Changing a nanobody against a bacterial WYL domain-containing protein

The target is a bacterial WYL domain-containing protein, with this sequence: MNPAICQAIRERRILAFTYDGHPRIVEPHCYGLTRTGKEAIRCYQTGGSGVRPDATPWHLMTVSKMIGLQILEDSFSTSRPGYKRGDEHMTTIFEQL

The starting nanobody, numbered sequentially rather than by an antibody scheme, is: EVQLVESGGGLVQPGGSLRLSCAASDYTFRLGSMGWYRQAPGKGREFVAAIIGRKVTMYADSVKGRFTISRDNSKNTVYLQMNSLRAEDTAVYYCAANEPGRFYLEYWGQGTQVTVSS

Modelled complex:
Amino acid sequence: MNPAICQAIRERRILAFTYDGHPRIVEPHCYGLTRTGKEAIRCYQTGGSGVRPDATPWHLMTVSKMIGLQILEDSFSTSRPGYKRGDEHMTTIFEQL
Amino acid sequence: EVQLVESGGGLVQPGGSLRLSCAASDYTFRLGSMGWYRQAPGKGREFVAAIIGRKVTMYADSVKGRFTISRDNSKNTVYLQMNSLRAEDTAVYYCAANEPGRFYLEYWGQGTQVTVSS
Repeated sequence: MNPAICQAIRERRILAFTYDGHPRIVEPHCYGLTRTGKEAIRCYQTGGSGVRPDATPWHLMTVSKMIGLQILEDSFSTSRPGYKRGDEHMTTIFEQL
Repeated sequence: EVQLVESGGGLVQPGGSLRLSCAASDYTFRLGSMGWYRQAPGKGREFVAAIIGRKVTMYADSVKGRFTISRDNSKNTVYLQMNSLRAEDTAVYYCAANEPGRFYLEYWGQGTQVTVSS
């Protein structure tokens, strides 16, 4: 469990990292453990690139696959439409909006 | 239509340096992301480095500490400074870009060859 990610969610900070070969700028919404015991972040992508031209901006991203994770000074104000607390894909939630 | 033009490739010895440039014909990409990808013979295209907005930079692990991406917004140009080059850096290097708010890499340059050989 990474306390800096928890703090970033509490402060609504923007995250930047590389994931699946693409740079990502995201708004983290929920941080926890999945059923397979992997740490993951439910996040809304606002910048960078991705694999699919029509992919939704919502992602469930595994923390161990994040390369060069940065917590930016920039922040966001509110959760994005479609966000629901108590992410059903997580068995334990460390922090959420 | 936006055109991306790479330059600066060439032949260099191991340990050497090259600086690649990618100029965009349309300044609408000044606030989006621009990045570098490379493809070695017989391999898939892989991410090298990107700059998003004015200052957020990201690198593949294989080049971190050796390559530096930068942007000159006045020229709508992105640079890749490649230091401490190795044989495994040999590839065609492509510049790619997307507009702000779009995540698919729609625009690609024709590529510039980088060869690292004794």

Every structure and binding outcome described here comes from computational prediction, and none has been measured.

Round 1 makes the change p.Ser33Met in CDR1 of the binder, where the small serine only grazes the target's Gly48. In silico, the variant outperforms the starting design by a wide margin and becomes the incumbent, the best design so far and the base for further changes. Met33 lies against the target's Pro23 and Gly48, so the longer, nonpolar side chain probably fills space that serine leaves empty. Elsewhere, binder Tyr37 gains a hydrogen bond to target Ser49, and binder Phe103 reaches target Pro57.

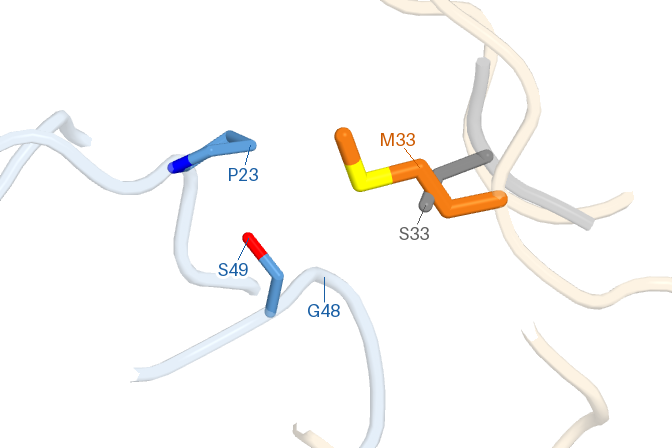
The change p.Ser33Met, with the old side chain in gray, the new one in orange, and target residues Pro23, Gly48 and Ser49 in blue. In every panel, a dashed line is a polar contact in that particular model; the discussion ignores those that don't recur across predictions.

Round 2 tries p.Tyr104Leu in CDR3, replacing a tyrosine that rests on the target's Pro53. The change is predicted to be harmful and is dropped. Leucine loses Pro53 and only brushes target Val51. Aromatic rings often stack well against proline, which may be what leucine cannot reproduce.

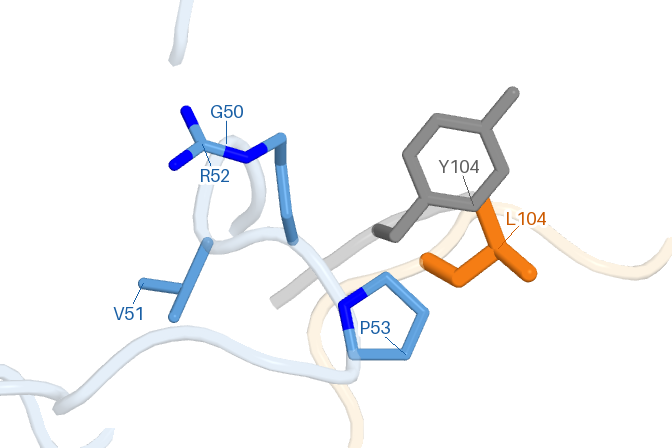
The change p.Tyr104Leu beside target residues Gly50, Val51, Arg52 and Pro53.

In round 3, p.Ile52Met alters a CDR2 residue that touches the target's Pro23, Ile25, Gly47 and Gly48. This design underperforms the incumbent in silico, so isoleucine stays. Methionine keeps only Ile25 and Gly47, and binder Met58 loses target Ala16, although binder Tyr59 gains a backbone hydrogen bond to target Thr18. A flexible, unbranched chain seems to fit here less snugly.

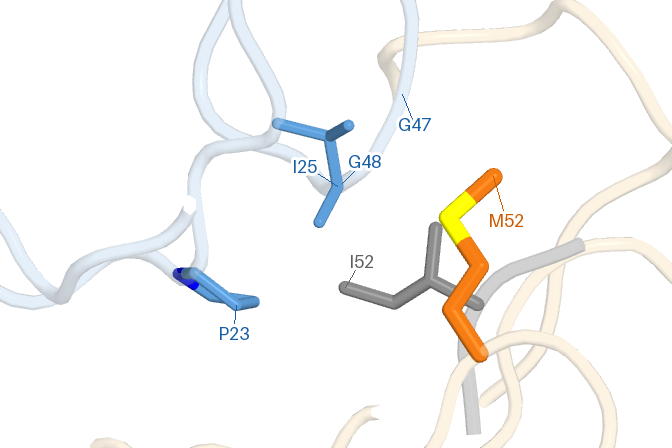
The change p.Ile52Met among target residues Pro23, Ile25, Gly47 and Gly48.

Round 4 brings p.Arg102Tyr to CDR3, where the arginine makes only glancing contact with target Gly48. The prediction is that this is harmful, and arginine is retained. Tyrosine is just as marginal at Gly48, so the contacts do not explain the loss.

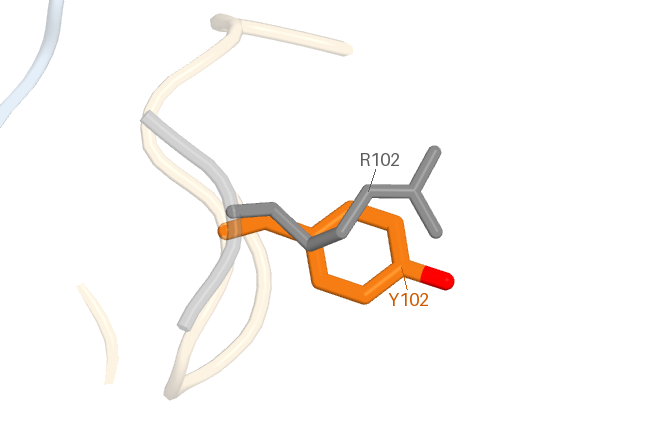
The change p.Arg102Tyr, with no target residue near enough to be drawn.

Round 5 tests p.Asn98Arg, also in CDR3. The asparagine forms a hydrogen bond to the backbone of target Gly48. The variant underperforms severely in silico and is discarded. Arginine keeps that bond and adds contact with target Ser49, but its neighbors suffer: binder Phe103 loses its contact with target Gln45 and its backbone hydrogen bond with target Gly50, while binder Leu105 comes off Ser49. The long side chain probably crowds the rest of the loop out of position.

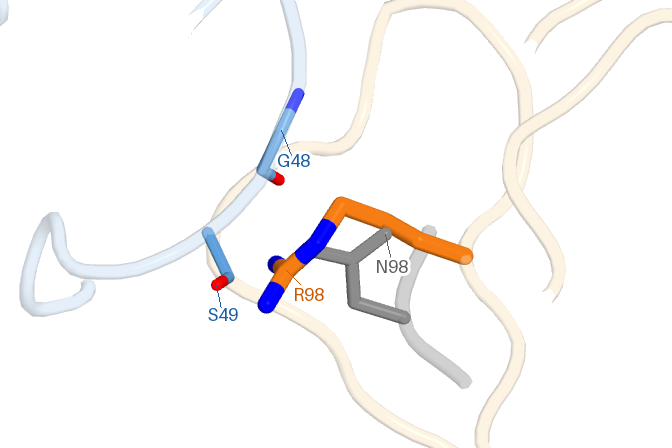
The change p.Asn98Arg next to target residues Gly48 and Ser49.

Round 6 makes p.Met58Ile in CDR2, where methionine sits against the target's Ala16, Phe17 and Pro23. The change is predicted to be harmless but brings no gain, so the incumbent stands. Isoleucine holds Ala16 and Pro23 while letting go of Phe17, and apparently supplies enough nonpolar bulk to serve about as well.

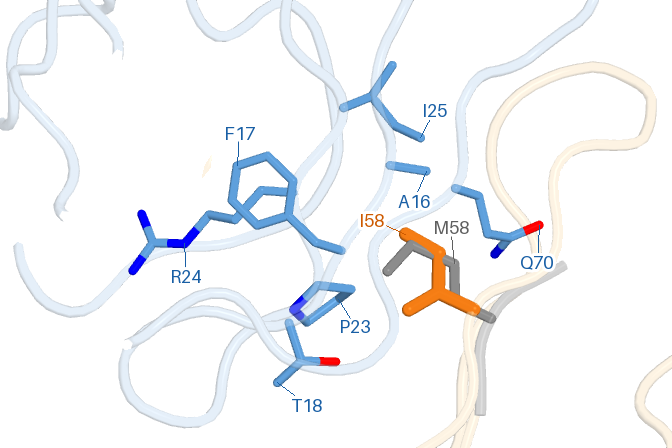
The change p.Met58Ile, with target residues including Ala16, Phe17 and Pro23.

Round 7 applies p.Ile52Leu to the isoleucine that meets target Pro23, Ile25, Gly47 and Gly48. Leucine underperforms in silico and is not kept. Of those partners it retains only Ile25, and binder Met58 again loses target Ala16, though binder Phe47 picks up target Gly21. Leucine and isoleucine are isomers, so this result, together with round 3, suggests that the site cares about shape and prefers a branch close to the backbone.

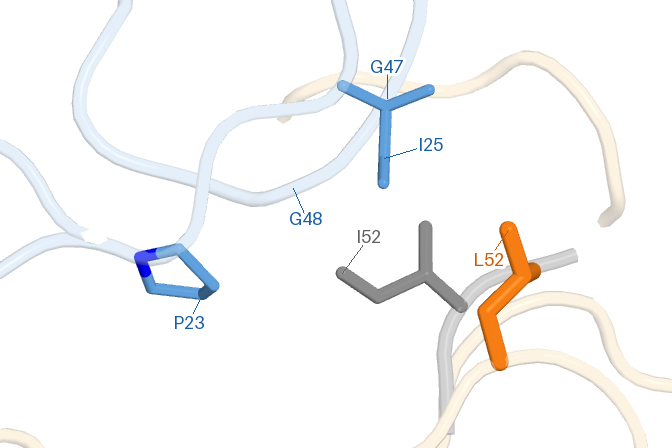
The change p.Ile52Leu among target residues Pro23, Ile25, Gly47 and Gly48.

In round 8, p.Tyr104Val puts a short, branched side chain in place of the ring lying on target Pro53. It is predicted to be harmful, and tyrosine remains. Valine still touches Pro53, but binder Phe103 loses target Pro57. The smaller residue may cover the proline less fully or support the loop less well.

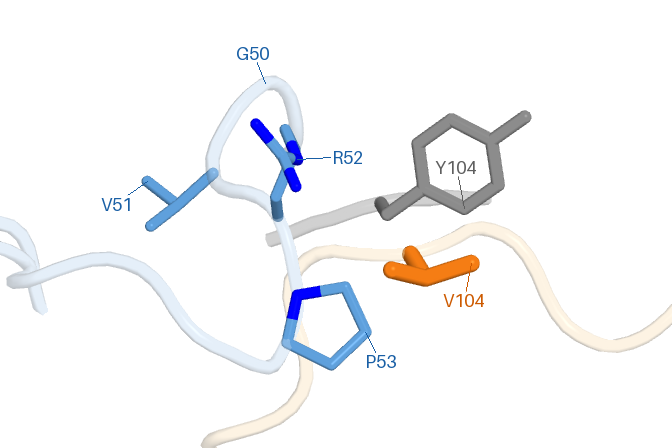
The change p.Tyr104Val beside target residues Gly50, Val51, Arg52 and Pro53.

Round 9 introduces p.Met58Ala, shortening the side chain that spans target Ala16, Phe17 and Pro23. The change is predicted to be very harmful and is set aside. Alanine scarcely reaches Pro23 and misses the others, and a new contact between binder Met33 and target Ser49 does not compensate. Since isoleucine is tolerated here, the likely problem is a nonpolar patch left uncovered.

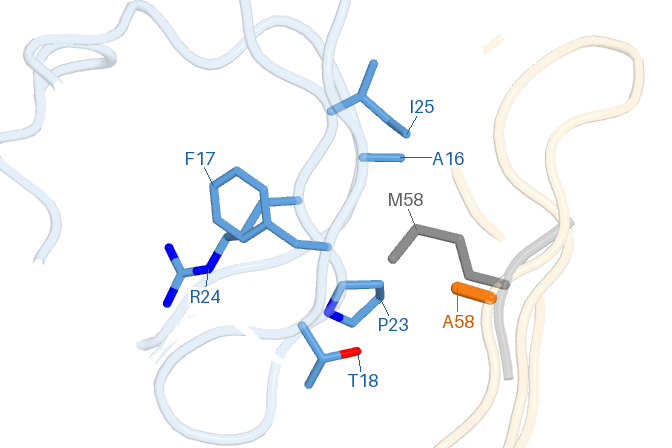
The change p.Met58Ala, with target residues including Ala16, Phe17 and Pro23.

Round 10 tries p.Ala50Val in CDR2, where alanine just skims target Pro23. In silico the variant underperforms, so alanine stays. Valine actually makes fuller contact with Pro23, and the contacts alone do not account for the result. One possibility is that its extra bulk sits awkwardly among the binder side chains already gathered around that proline.

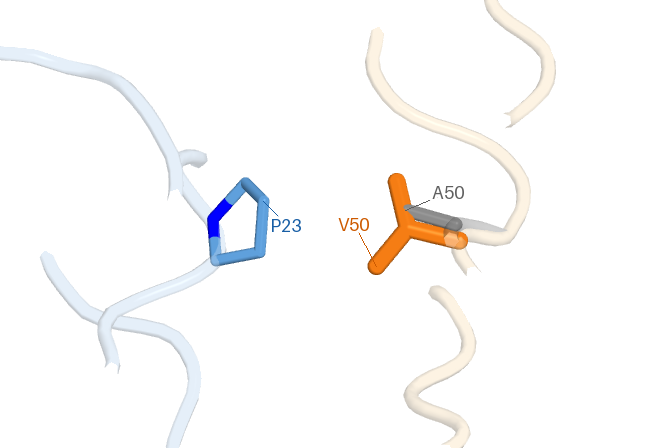
The change p.Ala50Val next to target residue Pro23.

Round 11 makes p.Tyr104Asn, exchanging the ring on target Pro53 for a small polar amide. The design underperforms the incumbent in silico and goes no further. Asparagine also touches Pro53, so no lost partner explains this. With leucine and valine in mind, the broad ring may simply suit the present form of the loop better.

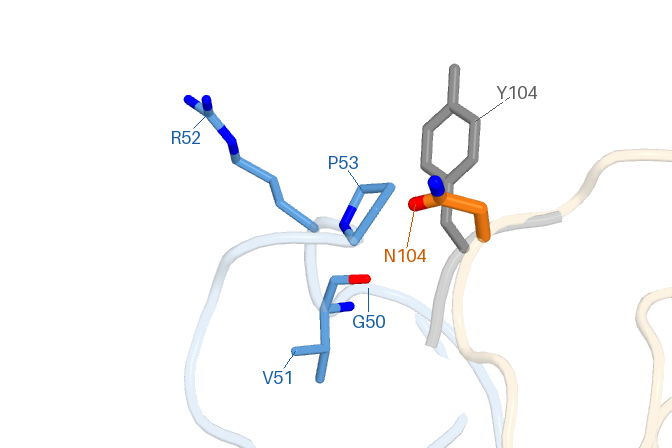
The change p.Tyr104Asn beside target residues Gly50, Val51, Arg52 and Pro53.

Round 12 turns to p.Phe103Leu in CDR3. The phenylalanine lies against target Gln45, Thr46, Gly47 and Pro57, and its backbone forms a hydrogen bond with that of target Gly50. The change is predicted to be helpful and joins Met33 in the incumbent. Leucine trades Pro57 for target Val51, keeps the other contacts and adds a hydrogen bond between its own backbone and that of Val51. The smaller side chain plausibly lets the two main chains pair more closely.

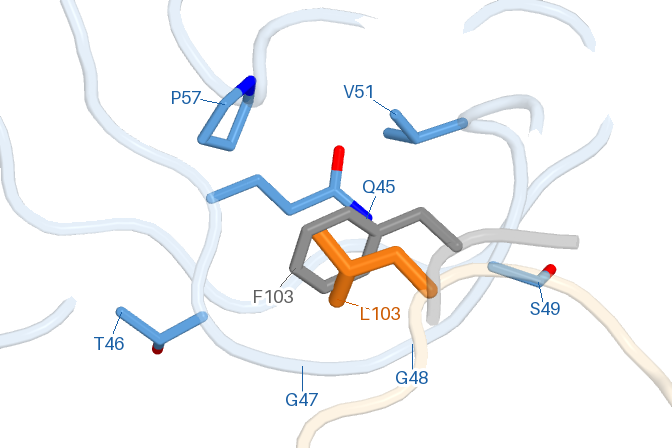
The change p.Phe103Leu, with target residues including Gln45, Thr46, Gly47, Val51 and Pro57.

In round 13, p.Met58Leu replaces a methionine that now touches target Ala16, Phe17, Pro23 and Ile25. The variant outperforms the incumbent in silico and takes its place. Leucine gives up Ile25 but keeps the rest, including the Phe17 that isoleucine misses. Target Thr18 also gains a contact from binder Phe47 and a backbone hydrogen bond from binder Tyr59. Leucine may cover the patch more compactly, allowing its neighbors to settle against the target's strand.

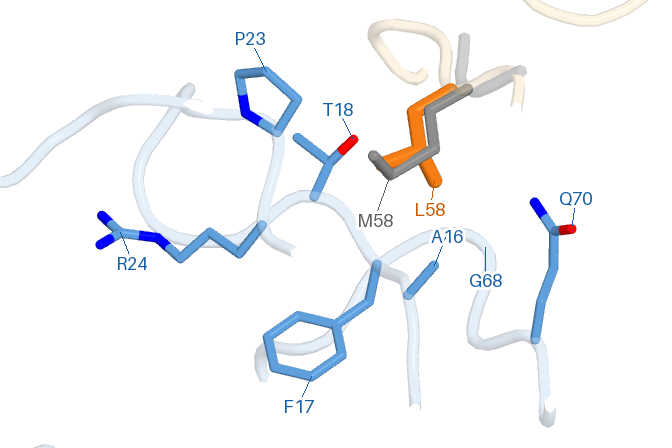
The change p.Met58Leu, with target residues including Ala16, Phe17, Thr18 and Pro23.

Round 14 tests p.Leu105Phe in CDR3, where leucine leans on target Ser49. The two designs come out about level in silico, and leucine is kept. Phenylalanine reaches target Pro23 as well as Ser49, and binder Met33 gains target Ile25. However, binder Tyr37 loses its hydrogen bond to Ser49 and binder Val56 loses Ile25, so the gains and losses appear to cancel.

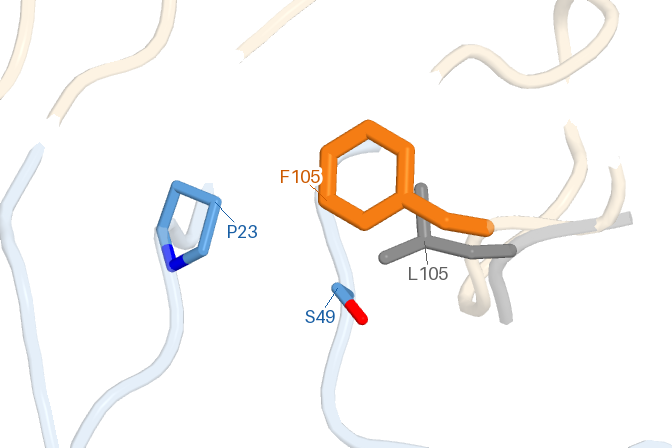
The change p.Leu105Phe next to target residues Pro23 and Ser49.

Round 15 makes p.Leu103Gly. The leucine touches target Gln45, Thr46, Gly47 and Val51, and its backbone pairs with target Gly50 and Val51. This change is predicted to be harmful and is not carried forward. The pairing survives, and the backbones of binder Gly101 and Arg102 even gain hydrogen bonds to the target's Thr46–Gly47 stretch. Yet the side-chain contacts vanish, and binder Phe47, Ala50 and Val56 lose target Thr18, Pro23 and Ile25, respectively. Extra backbone bonds apparently cannot replace that packing.

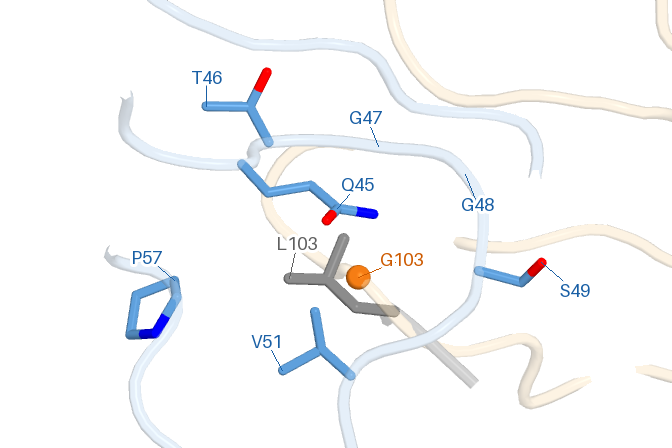
The change p.Leu103Gly, with target residues including Gln45, Thr46, Gly47 and Val51.

In round 16, p.Arg102Lys swaps the arginine that grazes target Gly48 for another positively charged residue. The swap is predicted to be harmless, with no advantage, so the incumbent is unchanged. Lysine hardly touches Gly48 either. Its contrast with tyrosine hints that charge or flexibility matters here, though no contact shows why.

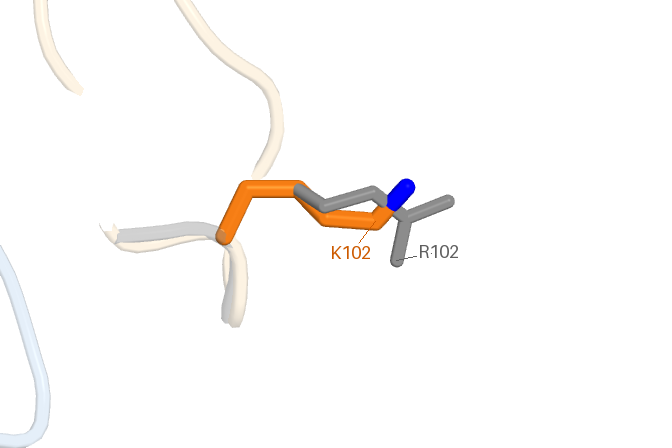
The change p.Arg102Lys, with no target residue near enough to be drawn.

Round 17 applies p.Leu105Ile to the leucine resting on target Ser49. In silico the result is roughly a tie, and leucine stays. Isoleucine keeps Ser49, while binder Leu103 gains target Pro57 and binder Met33 loses target Pro23. This position seems fairly indifferent to the shape of its nonpolar side chain.

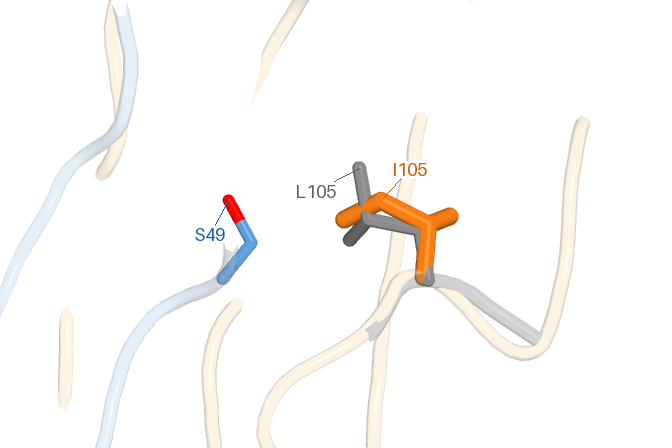
The change p.Leu105Ile next to target residue Ser49.

Round 18 tries p.Tyr104Asn on the current incumbent, whose tyrosine still lies on target Pro53. This time the change is predicted to be harmless, though without a gain it is not adopted. Asparagine touches Pro53 and forms a backbone-to-backbone hydrogen bond with target Val51, which it lacks in round 11. That bond may offset the missing ring. The adjacent Leu103 is a plausible reason for the difference, but the binder has also acquired Leu58, and their effects are not separated.

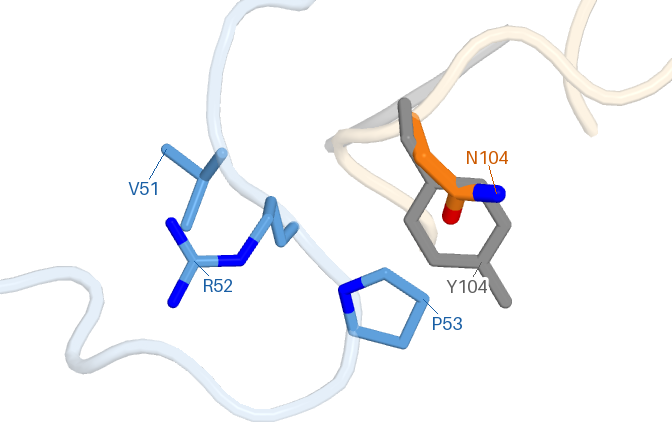
The change p.Tyr104Asn beside target residues Val51, Arg52 and Pro53.

Round 19 makes p.Thr57Leu in CDR2, where the threonine's backbone forms a hydrogen bond to target Gln70. The variant performs about as well as the incumbent in silico, and threonine is retained. Leucine makes the same bond, probably because a main-chain interaction asks little of the side chain.

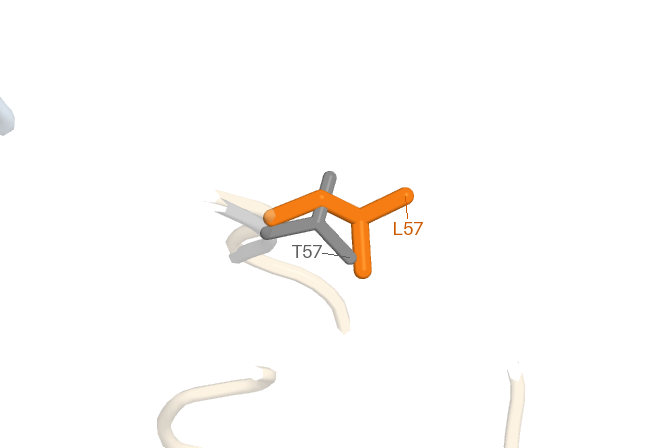
The change p.Thr57Leu, with no target residue near enough to be drawn.

The best design overall is p.Ser33Met/p.Met58Leu/p.Phe103Leu, the incumbent since round 13. It far outperforms the starting nanobody in silico, and its interface is predicted with confidence.

Its sequence is: EVQLVESGGGLVQPGGSLRLSCAASDYTFRLGMMGWYRQAPGKGREFVAAIIGRKVTLYADSVKGRFTISRDNSKNTVYLQMNSLRAEDTAVYYCAANEPGRLYLEYWGQGTQVTVSS

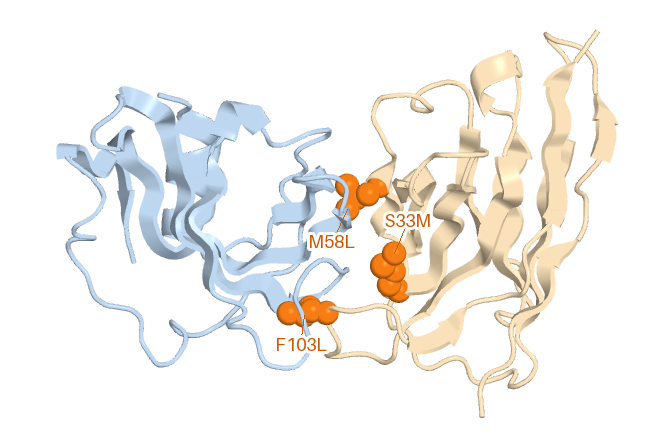
The whole final complex, with the target in pale blue, the binder in pale orange and the side chains from p.Ser33Met/p.Met58Leu/p.Phe103Leu as orange spheres.

The predictions favor a binder that covers the target's Ala16, Phe17, Pro23 and Ile25 with well-fitted nonpolar side chains. On the binder, that means methionine rather than serine at 33, isoleucine rather than leucine or methionine at 52, and alanine rather than valine at 50. Position 58 needs bulk, with leucine faring best and alanine very poorly. Binder Phe47 and Val56 extend this surface, while the backbones of binder Thr57 and Tyr59 form hydrogen bonds to target Gln70 and Thr18.

Along the target's stretch from Gln45 to Pro53, the predictions favor backbone pairing supported by side-chain packing. Leucine at binder position 103 provides both, doing better than phenylalanine or glycine. Binder Asn98 bonds to the backbone of target Gly48, and binder Tyr37 to target Ser49. Tyrosine is the most dependable choice at binder position 104, where asparagine matches it only in the later design. There is more freedom at binder position 105, which accepts leucine, isoleucine or phenylalanine, at 102, which accepts arginine or lysine, and at 57, which accepts threonine or leucine.

The predictions argue against stripping the side chain from binder position 58 or 103, placing arginine at 98 or placing tyrosine at 102. They also suggest judging any new contact by what happens around it, because a residue can touch more of this target while its neighbors lose their hold.